Q: The target is a pyridoxamine 5'-phosphate oxidase N-terminal domain-containing protein from Clostridium.

Target sequence: MDICKYRKLYTNEITSIINTKKICNLGSINSGVADITPMWYIFESDNDNNLSFYFINMNDEVNLKNLKETDKVCIAFENYILDFYMGAYQSVTAHGTVHLVTDFSEKEYILGKFRKKYSIEECQKKTSGFTYIKVFIDDISGRQY

Starting minibinder: MRIEGLTEEEKEEYLTILVKIKAAAKLAEEIKGESPELERMAAERMRELLRALSDFVERVDNR

Backbone model:
């Protein structure tokens, strides 16, 4: 099979991949070093079809604390499809811009989404010291091979 | 190659290649043993990405 051939994923296929995964790969450049970290995330589309990712430093991800307002990041997913006669794999790549979340109501909203998605008990750890990040997606694309 | 010497566009390209390599490596681990065809596809994808990285570094070093 020729791995160099691919088709572009439709928007609904990209969204389906993102919404079924538990971990993304978040890439940033910090002090001249590329840092790529597996992260829990929340993915949302707003009323104007703007796409965003949310991150919270819940597992002591040191690099998340180093992100600054307006930093550029890359977010990637991988997936495979296996049926009884053929396998295929899919790749999603998004580029976005960092926004530091400081508003209390927005933090509570984001935390609620994380607790629901990852089934987190509310009493385990103080969350007021966490870093909350919103990434506005500048572009997103996907391929299937 | 020095990351601080890259233009903003070059930094984005570099980061994108590295994130894709990480994602492809994770996929290769997840599919290990599932299908010889899928394993071959994942290996070929990794070779393609590593060549893209090598080509990128070469372009930057030669400008």
């Amino acid at each position: 099979m020729d791995i160099c051939k691919y088709r572009k994923l439709y928007t609904n296929e990209i969204t389906s991949i993102i919404n079924t995964k538990k971990i993304c790969n978040l890439g940033s450049i910090n002090s001249g070093v590329a840092d790529i970290t597996p992260m829990w995330y929340i993915f949302e589309s707003d009323n104007d079809n703007n796409l965003s990712f949310y991150f919270i430093n819940m597992n002591d991800e040191v690099n998340l604390k180093n992100l600054k307002e307006t930093d550029k990041v890359c977010i990637a997913f991988e997936n495979y499809i296996l049926d009884f006669y053929m396998g295929a794999y899919q790749s999603v790549t998004a580029h976005g811009t960092v926004h530091l979340v400081t508003d209390f109501s927005e933090k509570e909203y984001i935390l609620g989404k994380f607790r629901k998605k990852y089934s987190i008990e509310e009493c385990q750890k103080k969350t007021s010291g966490f870093t909350y990040i919103k990434v506005f997606i500048d572009d997103i694309s996907g391929r299937q091979y | 190659m020095r990351i601080e010497g890259l233009t903003e566009e070059e930094k984005e390209e570099y980061l994108t290649i590295l994130v894709k390599i990480k994602a492809a490596a994770k996929l290769a681990e997840e599919i290990k043993g599932e299908s010889p065809e899928l394993e071959r596809m994942a290996a070929e994808r990794m070779r393609e990405l590593l060549r893209a990285l090598s080509d990128f570094v070469e372009r930057v070093d030669n400008r």

A: All structures and binding effects discussed here are predicted by computer rather than measured in a laboratory.

Q: The binder's Ala23, in its first helix, rests against the target's Glu78. How does A23L change affinity?

A: It probably lowers it sharply. No reliable bound arrangement emerges, which suggests that leucine is too bulky for a spot so close to the target's strands.

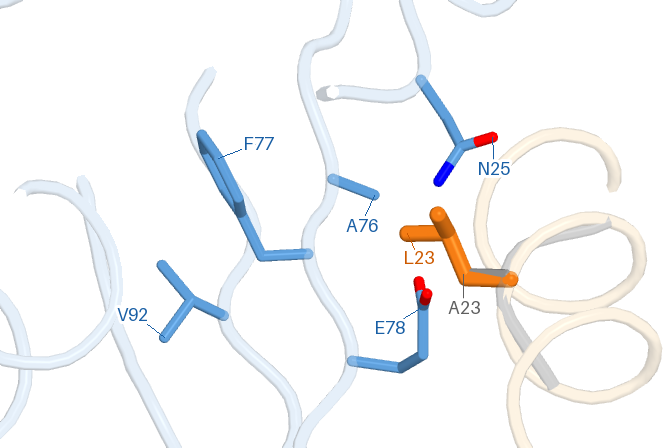
A23L near the target's Ala76, Phe77 and Glu78, with the old side chain gray, the new one orange and target residues blue. Dashes in these pictures mark polar contacts in a single prediction; only those that persist from model to model count as bonds in the text.

Q: In the binder, Leu27 touches the target's Glu78, Asn79, Tyr80 and Tyr89, while Arg47 makes no lasting contact. What's L27E+R47Q likely to do to binding?

A: Likely enhance it, so this mutant becomes the parent sequence. Glu27 stays against Glu78 and Tyr80 and forms a salt bridge with the target's Lys21, while Gln47 remains off the interface. The charge pair is a plausible cause, though neither substitution appears alone.

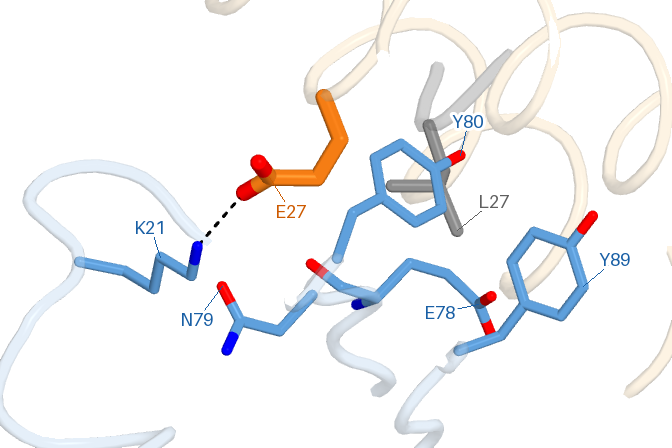
L27E with the target's Lys21, Glu78, Asn79, Tyr80 and Tyr89.

Q: The binder's Lys20 lies against the target's Thr93, and its Ala42, in the second helix, against the target's Tyr80. With K20M+A42I, would it hold on more firmly?

A: No, far less firmly in the prediction, which finds no convincing placement. Methionine removes a charge from a polar patch and isoleucine may crowd Tyr80, but their effects can't be separated.

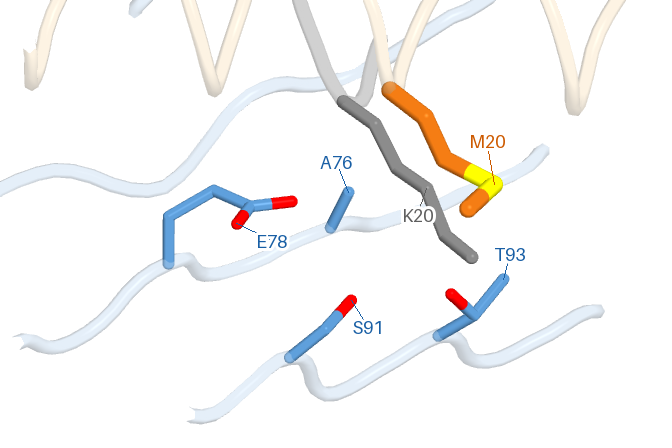
K20M with the target's Ala76, Glu78, Ser91 and Thr93.

Q: Glu37, in the binder's second helix, leans on the target's Leu82. Is the E37D mutant a stronger binder than the parent sequence, or a weaker one?

A: A weaker one, as modelled. Aspartate keeps the charge but is one carbon shorter and only grazes Leu82, so reach seems to matter here.

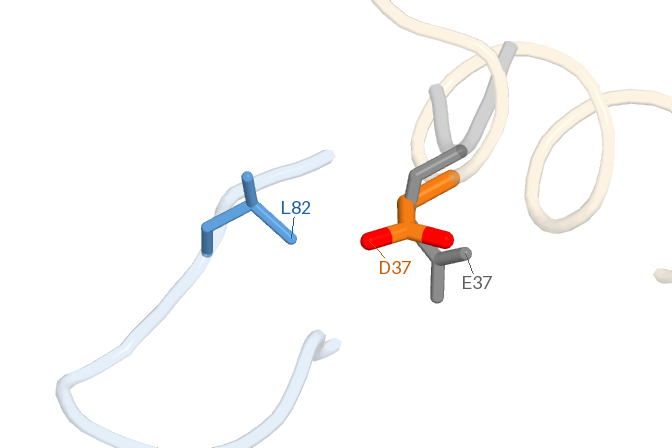
E37D beside the target's Leu82.

Q: The binder's Glu12 touches the target's His95 and sits near its like-charged Asp139. The binder's Leu15 covers the target's Gly27, Ser28, Ile29 and Cys74. Does binding survive E12Q+L15A intact?

A: No, it is predicted to weaken greatly, with no dependable bound structure. I suspect the loss of leucine's broad nonpolar contact, although the glutamine could contribute too.

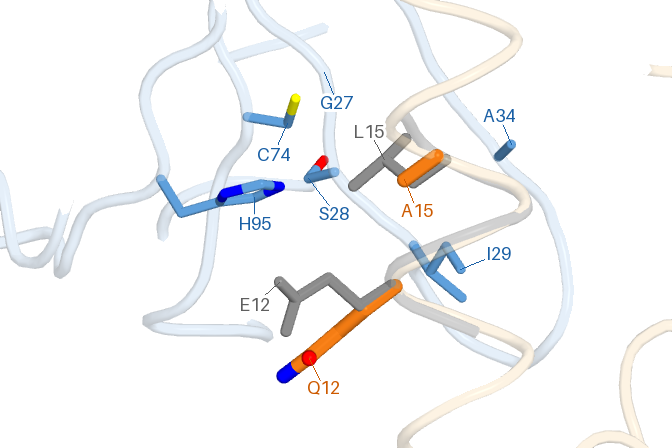
E12Q+L15A with the target's Gly27, Ser28, Ile29, Cys74 and His95.

Q: The binder's Thr16 sits on the target's Cys74 and hydrogen-bonds to its His95. How does T16Q change affinity?

A: It probably lowers it a great deal, and the binder's position becomes uncertain. Glutamine can form hydrogen bonds too, but it may be too long to fit where threonine's compact hydroxyl does.

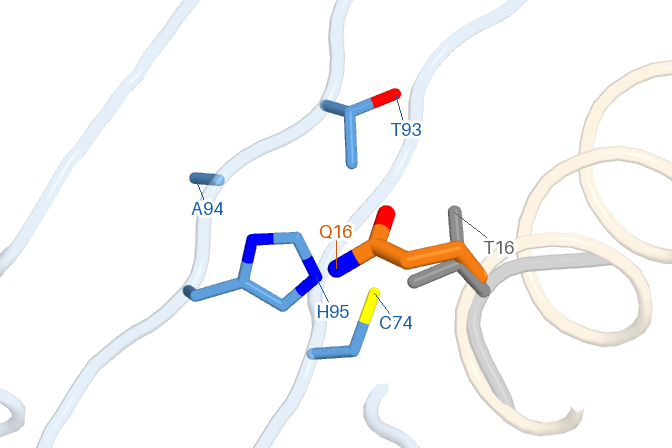
T16Q with the target's Cys74, Thr93 and His95.

Q: In the parent sequence, Glu44 hydrogen-bonds to the target's Tyr89. What's E44R likely to do to binding?

A: Likely nothing much, and the parent sequence stays. Arginine makes no persistent contact with the target, so that hydrogen bond appears dispensable.

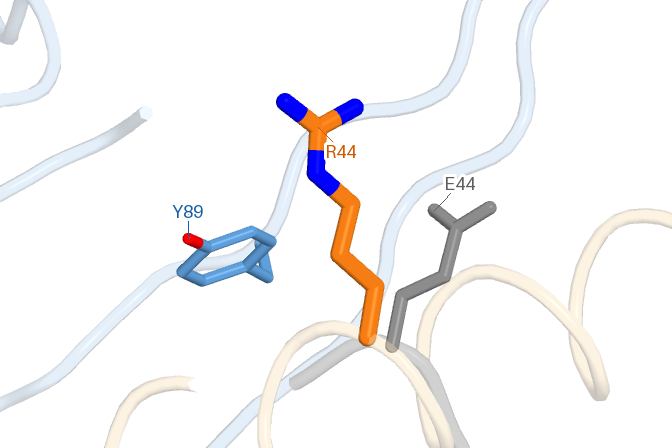
E44R beside the target's Tyr89.

Q: Back to the binder's Lys20, against the target's Thr93. Would K20A give a firmer hold?

A: No, a much looser one is expected, and the complex is no longer modelled with confidence. This time the substitution stands alone, suggesting that position 20 needs more reach or polarity than alanine offers.

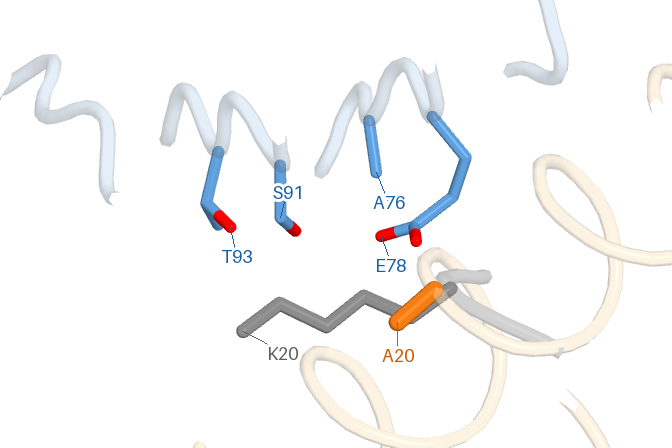
K20A with the target's Ala76, Glu78, Ser91 and Thr93.

Q: The binder's Val19 nestles among the target's Asn25, Ile36, Cys74, Ile75 and Ala76. Which better describes V19L, stronger than the parent sequence or weaker?

A: Much weaker, by prediction, with no trustworthy docking arrangement. Both residues are hydrophobic, so shape is the likely problem: the hollow seems to fit valine with no room for another carbon.

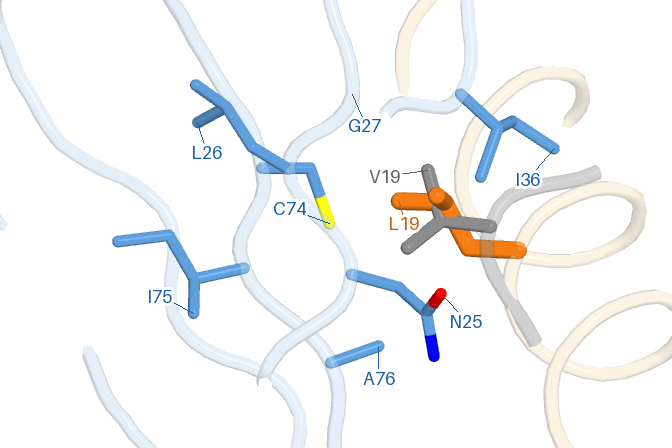
V19L among the target's Asn25, Ile36, Cys74, Ile75 and Ala76.

Q: The binder's Ala42 touches the target's Tyr80. Does binding survive A42G intact?

A: No, computed binding weakens. Glycine hardly meets Tyr80. Removing the methyl group probably costs a small nonpolar contact, and glycine may also loosen the helix.

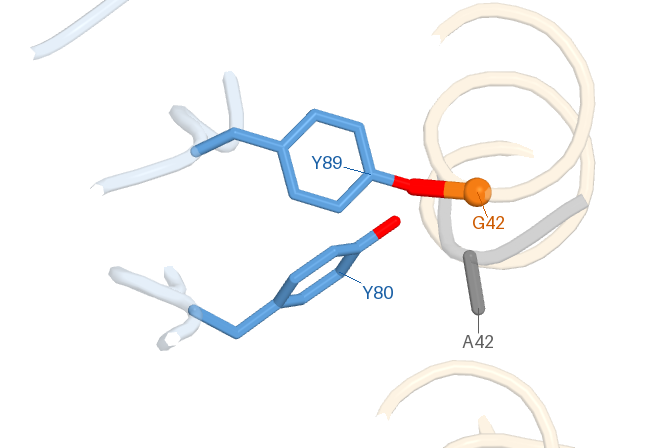
A42G near the target's Tyr80 and Tyr89.

Q: The binder's Glu12 lies against the target's His95, with its Asp139 nearby. How does E12H change affinity?

A: It probably lowers it. That is despite histidine keeping the contact with His95, adding a hydrogen bond to it and removing a negative charge near Asp139. The contacts don't account for the loss.

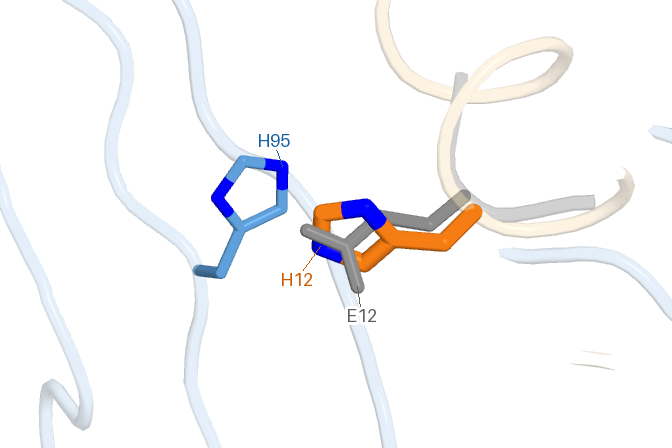
E12H beside the target's His95.

Q: Tyr14, in the binder's first helix, only brushes the target's Ala34. What's Y14R likely to do to binding?

A: Likely diminish it severely, leaving no well-defined complex. So faint a contact doesn't explain that. The tyrosine might support the binder's own fold, or a positive charge might be unwelcome there.

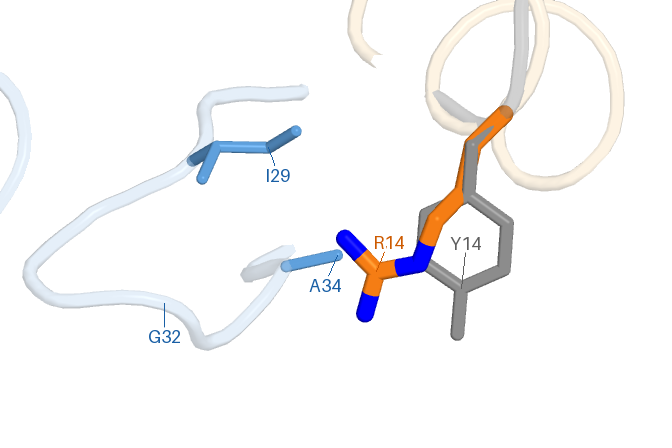
Y14R near the target's Ile29, Gly32 and Ala34.

Q: The binder's Lys26 has no consistent contact with the target. Would the binder hold on more firmly with K26M?

A: Yes, more firmly according to the prediction, and K26M joins the parent sequence. Methionine settles against the target's Ile23, and the binder's Lys22 gains a hydrogen bond to the target's Asn25. A flexible nonpolar side chain presumably suits isoleucine better than a charged one does.

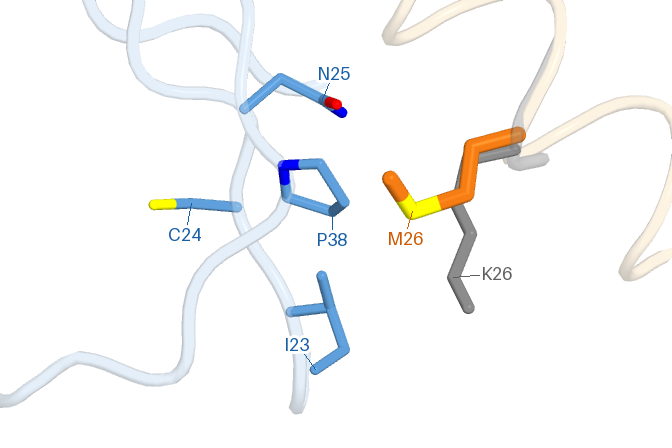
K26M with the target's Ile23, Cys24, Asn25 and Pro38.

Q: Consider the binder's Thr16 again, touching the target's Cys74 and hydrogen-bonded to its His95. Is the T16I mutant stronger or weaker than the parent sequence?

A: Far weaker, as computed. Isoleucine touches Cys74, Thr93 and His95 but cannot make the hydrogen bond. Elsewhere, the binder's Lys20 gains a hydrogen bond to the target's Thr93, while its Lys11 leaves the target's Ile29. Taken with T16Q, this suggests the site wants a side chain that is both small and polar.

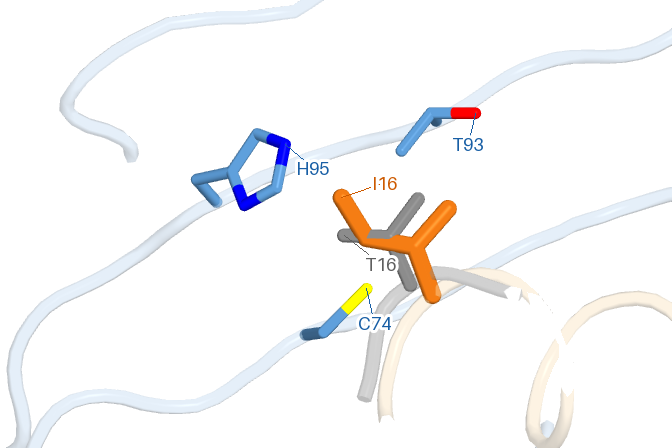
T16I with the target's Cys74, Thr93 and His95.

Q: The binder's Leu18 rests on the target's Ile36. Does binding survive L18Y intact?

A: No, it is expected to weaken. Tyrosine reaches the target's Ala34 as well as Ile36, and the binder's Tyr14 now meets the target's Ile29, but the hydrogen bond from the binder's Lys22 to the target's Asn25 disappears. The larger ring may nudge the helix out of its preferred position.

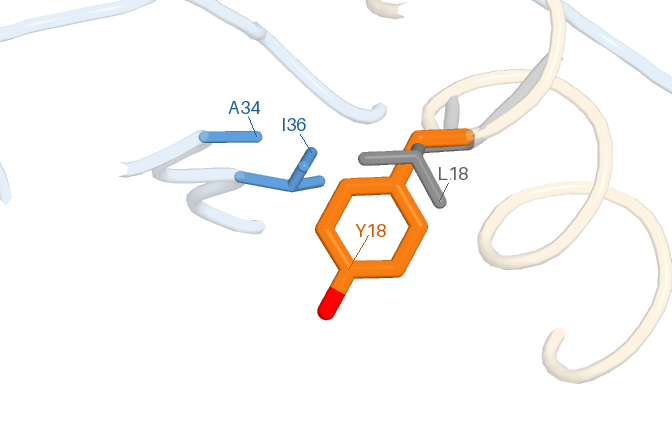
L18Y with the target's Ala34 and Ile36.

Q: Arg45, in the binder's second helix, forms a salt bridge with the target's Glu78, hydrogen-bonds to its Ser91 and lies against its Tyr80 and Tyr89. How does R45L change affinity?

A: It probably lowers it steeply. Leucine keeps only the Tyr89 contact, and the first helix's contacts shift too, with the binder's Lys22 losing the target's Asn25. Arginine seems suited to this spot because it offers both a long stem for the aromatic rings and a positive tip for the glutamate.

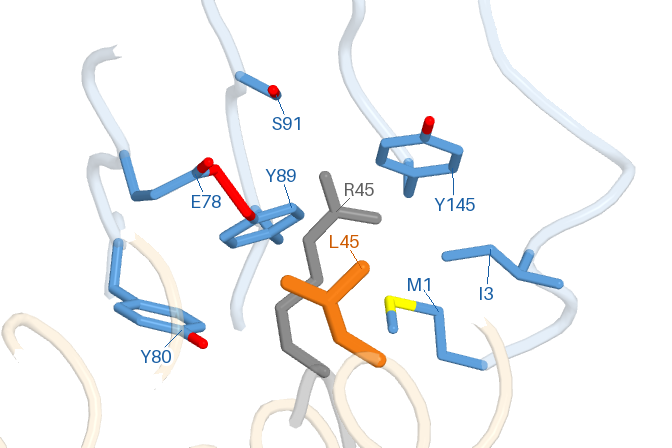
R45L with the target's Glu78, Tyr80, Tyr89 and Ser91.

Q: The binder's Glu12 still touches the target's His95. What's E12K likely to do to binding?

A: Likely nothing appreciable, so the glutamate stays. Lysine touches His95 as well. Charge seems to matter little here, and perhaps either long, flexible side chain fits more easily than a histidine ring.

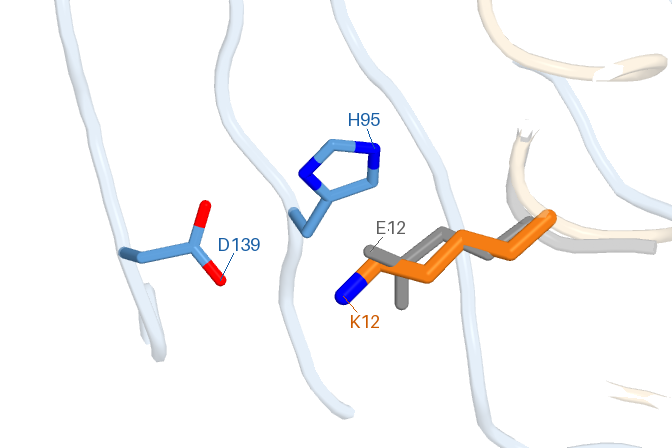
E12K with the target's His95 and Asp139.

Q: The binder's Lys20 rests on the target's Thr93. With K20H, would the hold be firmer?

A: Yes, it is predicted to be firmer, and K20H enters the parent sequence. Histidine lies on the target's Ala76 and hydrogen-bonds to both its Glu78 and its Thr93. Those gains apparently outweigh a few losses, including the hydrogen bonds from the binder's Lys22 and Arg45 to the target's Asn25 and Ser91. The ring supplies bulk and polar atoms, both of which alanine lacks.

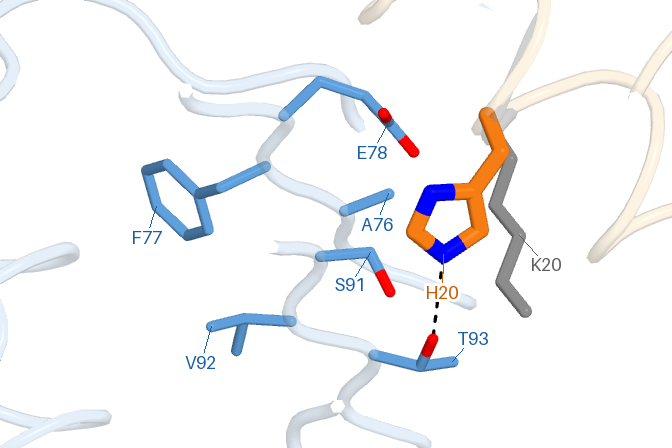
K20H with the target's Ala76, Glu78 and Thr93.

Q: The binder's Ala24 touches the target's Glu78, and its Ala42 touches the target's Tyr80. Which better describes A24P+A42L, a stronger binder or a weaker one?

A: A much weaker one, in the model. Proline only skims Glu78 and Tyr80, while leucine stays against Tyr80. Along the first helix, contacts with the target's Pro38 appear and some with its Asn25, Cys74 and Phe77 vanish. Proline may distort that helix, but the leucine could share the blame.

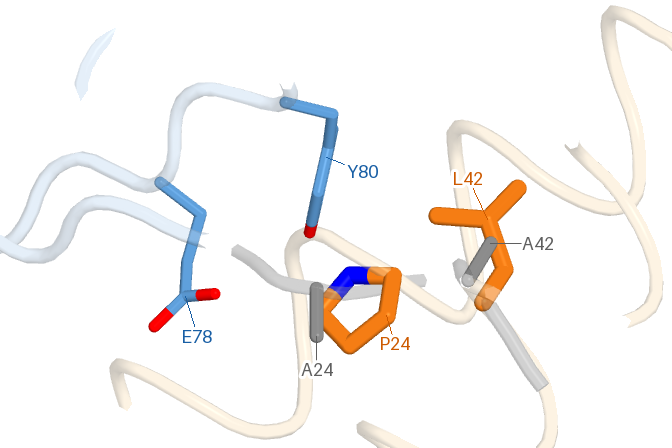
A24P+A42L with the target's Glu78 and Tyr80.

Q: Which design comes out best overall?

A: The one carrying K20H+K26M+L27E+R47Q. It is predicted to bind far better than the starting design, and its interface is modelled with confidence.

Final sequence: MRIEGLTEEEKEEYLTILVHIKAAAMEAEEIKGESPELERMAAERMQELLRALSDFVERVDNR

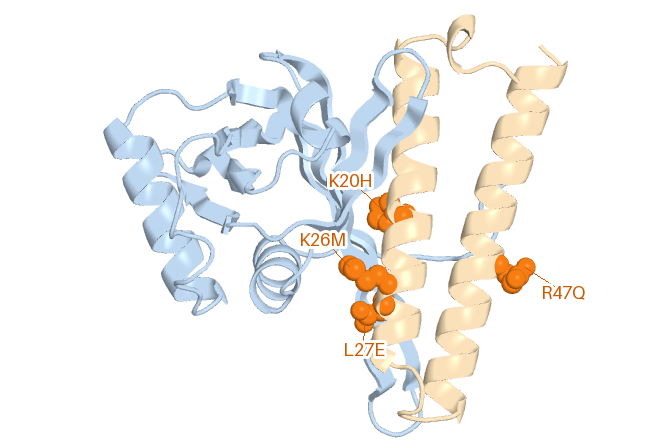
The final complex, with the target pale blue, the binder pale orange and the side chains that differ from the start shown as orange spheres.

Q: What does this target want from a binder?

A: The predictions favor a first helix fitted closely against the target's strands. Its nonpolar contacts come from Leu15 over the target's Ile29 and Cys74, Leu18 on the target's Ile36, a snug Val19, a small Ala23, and Met26 reaching the target's Ile23. Its polar residues need the right geometry: a compact Thr16 for the target's His95, and His20 bridging the target's Glu78 and Thr93. Glu27 pairs with the target's Lys21, though its benefit is seen only alongside R47Q.

On the second helix, the predictions favor Arg45 for the target's Glu78 and neighboring tyrosines, Ala42 against the target's Tyr80, and Glu37 with enough length to reach the target's Leu82. Binder positions 12 and 44 tolerate a reversal of charge.

They argue against enlarging binder residues 16, 18, 19 or 23, trimming 20, 37 or 42, and placing histidine at 12, arginine at 14 or leucine at 45. Alanine at 15 and proline at 24 are suspect too, although each appears only in a double mutant. Extra contacts alone are no guarantee, since several mutants gain them and are still predicted to bind more weakly.